Mutating a helical minibinder against a bacterial N-acetyltransferase

The starting design is a 67-residue minibinder that lays its second and third helices against a bacterial N-acetyltransferase. Nothing here was measured at the bench: the structures and the effects of mutations alike come from computational prediction.

Target sequence: MGELASAIRIIEADPADPAATFAASQYYAELAARFEEGFDPGIGGAVSDPSIVPPRGALLLAMIGDEAVGCGAVTFHDADTAEIKRVWTTPSVRGTGLGRRLIEELEALAAAAGATTVQLDTNRALTEAVAMYRRLGYHEVPAYNDNPYAHHWFAKSLSQSAYGRSDRGASAAWRSRDSR

Starting binder sequence: SLSKEERLRIARELLRALERARRTAGGEEATTLDKLIFRARQLILAIEQGDEESARMWADRIERGLQ

Backbone model:
Amino acid sequence: MGELASAIRIIEADPADPAATFAASQYYAELAARFEEGFDPGIGGAVSDPSIVPPRGALLLAMIGDEAVGCGAVTFHDADTAEIKRVWTTPSVRGTGLGRRLIEELEALAAAAGATTVQLDTNRALTEAVAMYRRLGYHEVPAYNDNPYAHHWFAKSLSQSAYGRSDRGASAAWRSRDSR
Amino acid sequence: SLSKEERLRIARELLRALERARRTAGGEEATTLDKLIFRARQLILAIEQGDEESARMWADRIERGLQ
Repeated sequence: MGELASAIRIIEADPADPAATFAASQYYAELAARFEEGFDPGIGGAVSDPSIVPPRGALLLAMIGDEAVGCGAVTFHDADTAEIKRVWTTPSVRGTGLGRRLIEELEALAAAAGATTVQLDTNRALTEAVAMYRRLGYHEVPAYNDNPYAHHWFAKSLSQSAYGRSDRGASAAWRSRDSR
Repeated sequence: SLSKEERLRIARELLRALERARRTAGGEEATTLDKLIFRARQLILAIEQGDEESARMWADRIERGLQ
């Protein structure tokens, strides 16, 4: 059902909103279920992380109606580098390309903020995410943090061309309806 | 040295000027203006919150984008 994706809206949200706290709880529950060592959300709870709140960052939710079916965050506060965090989709919408859409929207925000590089980390248990980042043009880099749950660190250059996808696609297409 | 209120007034006037220019812009100019509008909104938030590190960062990024 490739056309099912048209029902999914991506919006910017406050981490304290009920839909955002629901998405965070689902994200943490999945990590706890998939990581063999377990996962302690107290180490990096989303609600208490000011780096994913404007003006230091942003949080996106993917919505069907009033239900959050995915999320992702970006931080802007490191030189010309942005960091993507907390990318998650519910299993029922996997295979729709939503993970890619979330990453592309977060990259567009990073570019708008003036970043030239995007970084992220992930756990080796999340093999689908690792494969997706490689397909999206991320390359593996040396560890840049001490996240005890991370096994892969990735980076991507946003400076690709004058009409680069992130500059042309997300920001320029905002509500303008392709008028000239 | 400008007060917080004066800094907010200047930043809000900049945002309004950028929004006016955006309404008639197209192509690469529209893309550049969208970025500057985004940064101006972040600057305003930083000043309102007293987050001086972020305010300095956003002001610098706006200045580079204007010239």

On helix 2 of the binder, F38 rests on a hydrophobic patch formed by the target's F76, L109, A112 and A113. Binder K35 lies against target A112, and binder R39 hydrogen-bonds to that alanine's backbone. Farther along, the binder's L45 and A46 meet a target loop containing P54 and P55, whose next residue, R56, forms salt bridges with binder D51 and E53. From helix 3, W58 lies against the target's F76 and A113 and hydrogen-bonds to the backbone of P55, while binder R61 reaches the target backbone at A79 and A113.

Each mutant is built on, and compared with, the working design, meaning the best one up to that point.

Mutant 1. With A46F, predicted affinity is far lower. The binder's alanine in helix 2 sits directly against target P55, and with phenylalanine there the model cannot place the binder reliably. Both side chains are hydrophobic, so the likely problem is size: a gap that fits a methyl group may have no room for a ring.

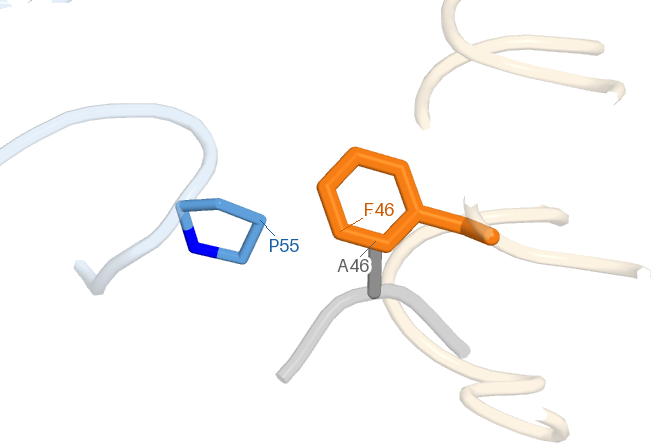
A46F beside target P55, with the old side chain in gray, the new one in orange and the target in blue. These views use one predicted model apiece and draw its polar contacts as dashes; the text counts only contacts that most of the models share.

Mutant 2. K35I is computed to be strongly unfavorable. The lysine, in helix 2, leans on target A112, and the mutant has no dependable binding mode. That small contact hardly explains so large a loss, though a stiff, beta-branched isoleucine may be unable to lie along the surface as lysine does.

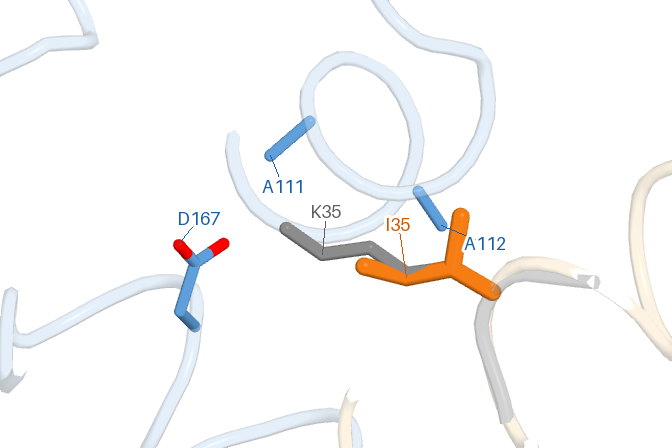
K35I, overlaid on the earlier design's pose, with target A111, A112 and D167.

Mutant 3. D51G lowers predicted affinity sharply. The aspartate, in the loop between binder helices 2 and 3, pairs with target R56; with glycine, the binder's placement becomes uncertain. Losing the charge is the obvious suspect, but glycine may also loosen the turn that positions the two helices.

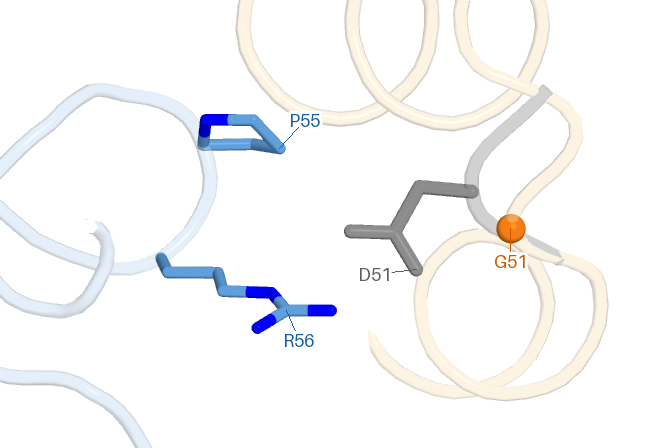
D51G with target P55 and R56.

Mutant 4. For F38D+E53L, predicted affinity is much lower, and no convincing complex emerges. The first mutation puts a carboxylate where a ring covered the target's hydrophobic patch. The second removes an acid that paired with target R56 and lay against H77. Each mismatches the local chemistry, and either could account for the loss.

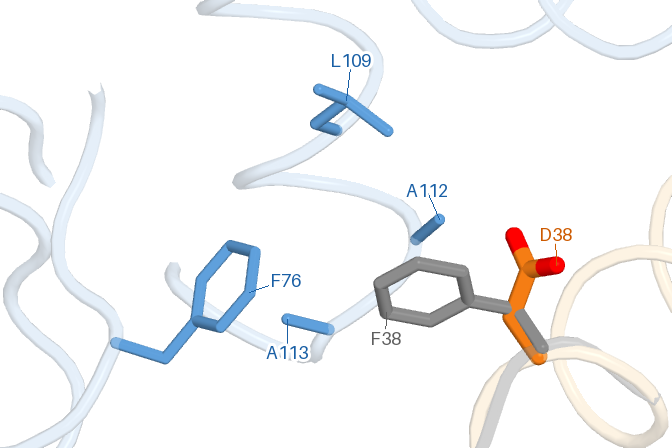
F38D, superposed on the earlier design's pose, with target F76, L109, A112 and A113.

Mutant 5. F38H+M57A is computed to be highly unfavorable, again without a trustworthy docked structure. Histidine keeps a ring at binder position 38, but a smaller, more polar one that probably covers target L109 and the neighboring alanines poorly. Binder M57, in helix 3, only grazes target F76 and H77, so the ring is the likelier cause, although the two mutations are not separated.

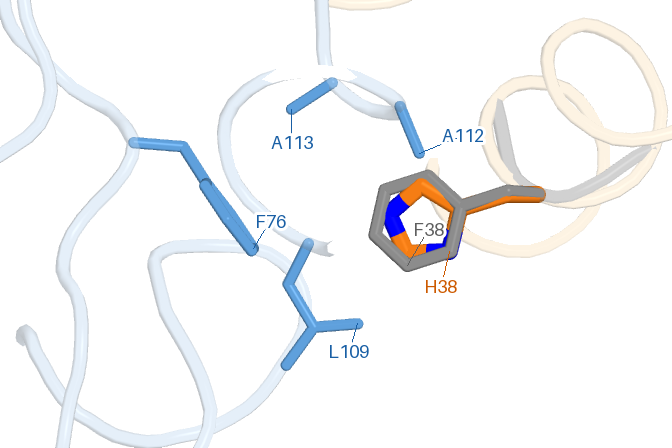
F38H, placed on the earlier design's pose, with target F76, L109, A112 and A113.

Mutant 6. With W58F, predicted affinity is higher, and this becomes the working design. Phenylalanine gives up the tryptophan's hydrogen bond to the target P55 backbone, but nestles against that proline while keeping F76 and A113. The binder shifts, and its R39 gains a hydrogen bond to the backbone of target A111 and close contact with A112 and A113. The smaller ring seems to allow a better seating that outweighs the lost bond.

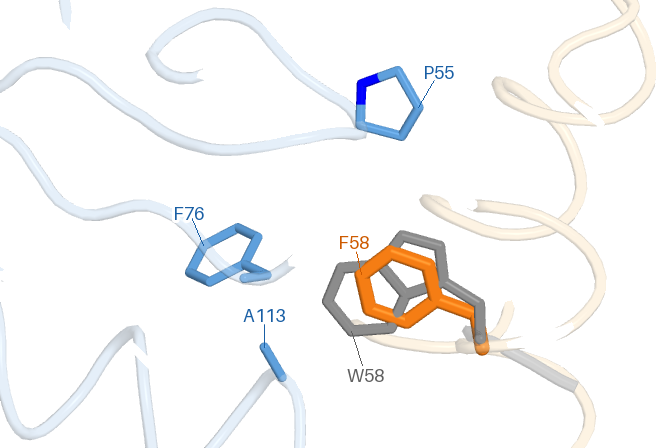
W58F with target P55, F76 and A113, the old binder overlaid on the new pose.

Mutant 7. F58H is computed to be very unfavorable. The phenylalanine sits among target P55, F76 and A113, and histidine leaves the model without a credible placement. Taken with the tryptophan, this suggests that the site rewards a hydrophobic ring of the right size; going smaller still, and more polar, does not help.

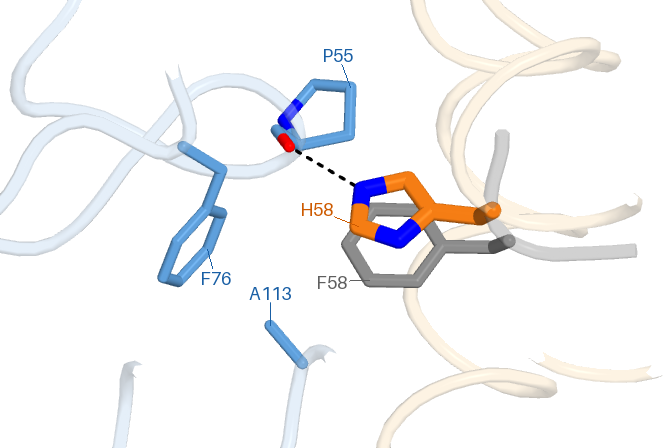
F58H with target P55, F76 and A113.

Mutant 8. Predicted affinity is lower for L2I+R9Y+Q49N+L66V, and the binder moves on the target. Near the binder's C-terminus, L66 lies against target S171 and W174, which the shorter valine does not hold. Binder position 2 loses a faint touch on target D178, and position 49 loses one on P54 while still brushing P55. Position 9, in helix 1, has no lasting contact either way. L66V removes the most substantial contact, but is not tested alone.

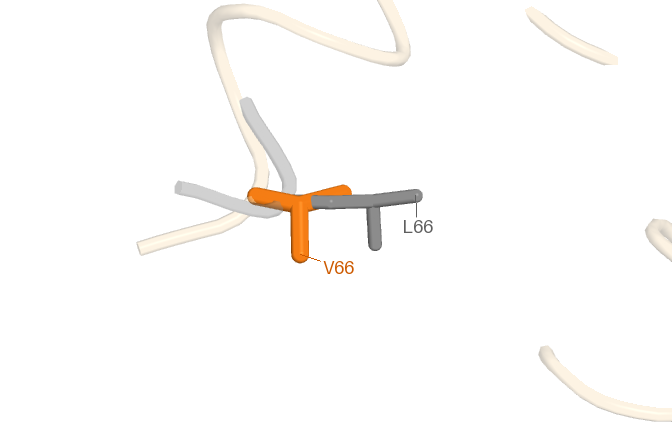
L66V, with the old binder overlaid on the new pose and no target residue near enough to draw.

Mutant 9. S54E is computed to be unfavorable. The binder's serine in helix 3 only skims target P55 and R56, whereas glutamate presses against both and hydrogen-bonds to H77. Elsewhere, however, binder R39 loses its packing against target A112, and binder L66 leaves W174. The longer side chain may win its local contacts at the expense of the overall fit.

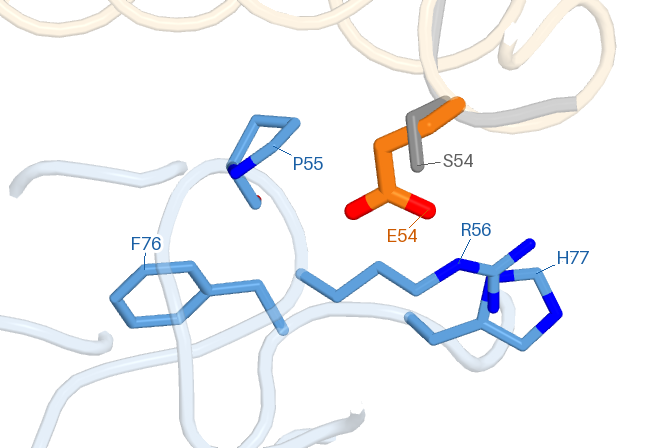
S54E with target P55, R56, F76 and H77, the old binder superposed on the new pose.

Mutant 10. Q42M gives higher predicted affinity and is carried forward. The glutamine, in binder helix 2, touches target P55; after a shift in the pose, methionine covers both P54 and P55. Proline rings offer a nonpolar surface and no backbone NH, so a flexible hydrophobic side chain plausibly suits them better than an amide.

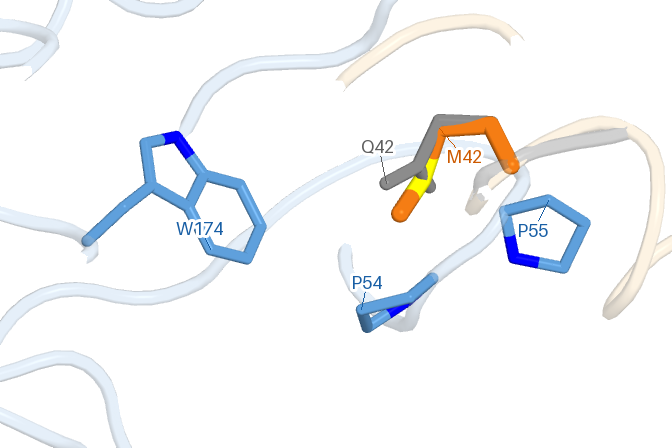
Q42M with target P54, P55 and W174, the old binder overlaid on the new pose.

Mutant 11. For D34E+R39A+L45I+R61K, predicted affinity is far lower. In the shifted complex, binder E34 newly reaches target W174 and forms a salt bridge with R175, and binder I45 keeps the contacts with both prolines. But alanine at 39 gives up the hydrogen bonds to the target backbone at A111 and A112, along with the contact with A113. Lysine at 61 retains the arginine's bonds to the target backbone at A79 and A113, but drops the one to D78. The loss of R39 is the most plausible cause, though the combination cannot establish that.

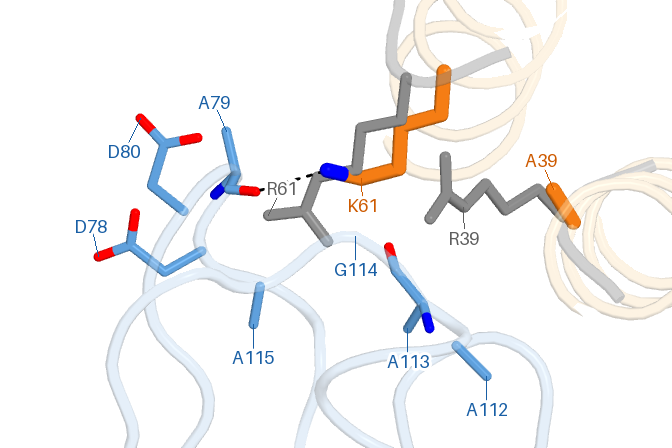
R61K and R39A with target D78, A79, D80 and A112 through A115.

Mutant 12. D60E+R61S is computed to be favorable, and both mutations join the working design. Serine at binder position 61 keeps the hydrogen bond to the target A113 backbone but lets go of D78, A79 and G114. Glutamate at 60 reaches target A79, where aspartate had no lasting contact. The binder resettles, and its M57 now lies against target D78 and A79. Removing the long arginine may let helix 3 approach more closely, but the credit belongs to the pair.

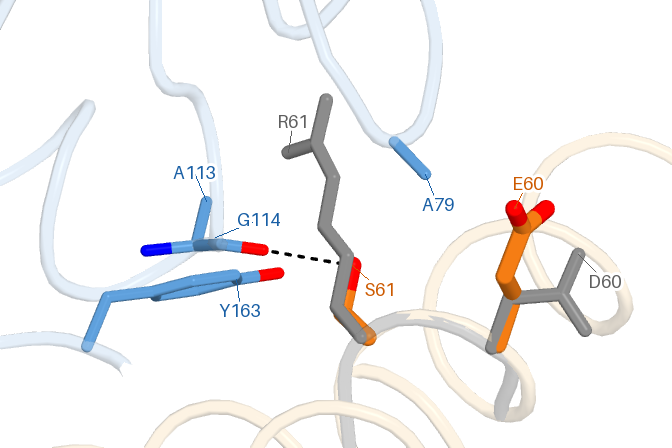
R61S and D60E with target A79, A113, G114 and Y163, the old binder placed on the new pose.

Mutant 13. With S54K+E60N, predicted affinity is much lower. Binder position 54, by now resting on target P55, trades that contact for one with R56 and hydrogen bonds to the backbone of F76 and H77. Asparagine at 60 loses target A79, and as the pose changes, binder M57 comes off F76. Lysine beside the target's arginine may be repulsive, but glutamate here was also unfavorable, so length is the simpler shared explanation. E60N may add to the cost.

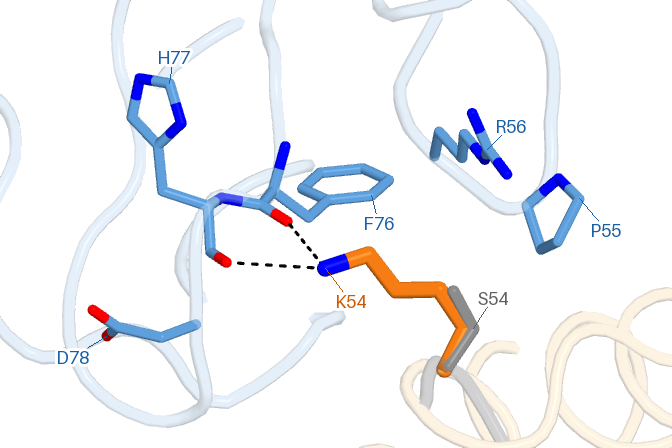
S54K with target P55, R56, F76, H77 and D78, the old binder overlaid on the new pose.

Mutant 14. E29M+R64L is computed to be unfavorable. Binder R64, late in helix 3, forms a salt bridge with target D80, while binder E29 only brushes target A170. Neither replacement holds on to the target. The binder shifts and its D34 picks up target W174, which apparently does not make up for the loss, most likely that of the salt bridge.

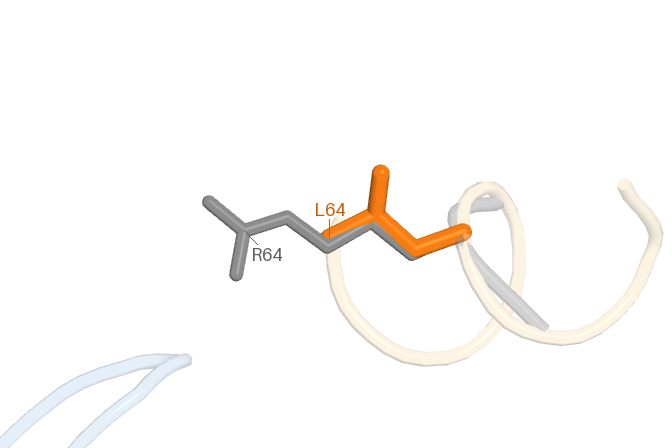
R64L, with the old binder superposed on the new pose and no target residue within drawing range.

Mutant 15. Predicted affinity is higher with E19R+F38Y+S54A+E63R, and all four are kept. Tyrosine at binder position 38 holds target L109, A112 and A113 and exchanges F76 for W174. Alanine at 54 only skims target P55 and R56. Neither new arginine has a lasting target contact, and position 63 gives up a faint one with R175. Elsewhere, binder D34 gains target W174 and binder E53 regains its salt bridge with R56, although binder R41 comes near the like-charged target R177. The ring's new contact and the restored bridge are reasonable explanations, but no single mutation can be credited.

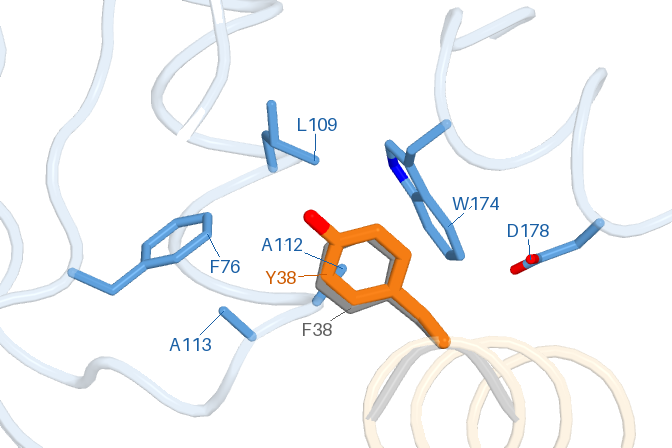
F38Y with target F76, L109, A112, A113, W174 and D178, the old binder overlaid on the new pose.

Mutant 15 is the best design of the run, with far higher predicted affinity than the start and a confidently modelled interface. It carries E19R+F38Y+Q42M+S54A+W58F+D60E+R61S+E63R.

Final binder sequence: SLSKEERLRIARELLRALRRARRTAGGEEATTLDKLIYRARMLILAIEQGDEEAARMFAESIRRGLQ

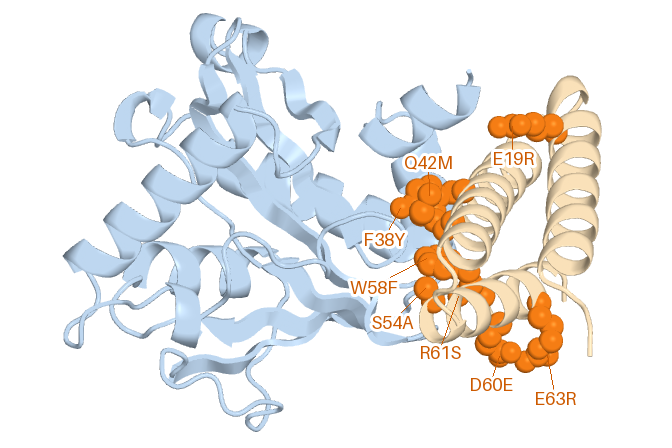
The final complex, with the target in pale blue, the binder in pale orange and side chains that differ from the start as orange spheres.

For this target, the predictions favor a hydrophobic center built on two binder rings: phenylalanine at 58 against target P55, F76 and A113, and tyrosine or phenylalanine at 38 over target L109, A112 and A113. The target's prolines are best covered by nonpolar side chains, with methionine at binder position 42, leucine at 45 and a small alanine at 46. Binder M57 and E60 extend the contact to target A79.

Around that center, the predictions favor binder R39 and S61 hydrogen-bonding to the target backbone at A111 to A113, and keeping lysine at 35. They also favor matched charges: binder D51 and E53 with target R56, and binder R64 with target D80. The final model adds binder D34 with target R175, and binder R41 with target D178.

The changes they disfavor are bulk at binder position 46, long charged side chains at 54, isoleucine at 35, glycine at 51 and histidine at 58. Histidine or aspartate at 38 and removal of R39 or R64 also look costly, though these were tried only alongside other mutations.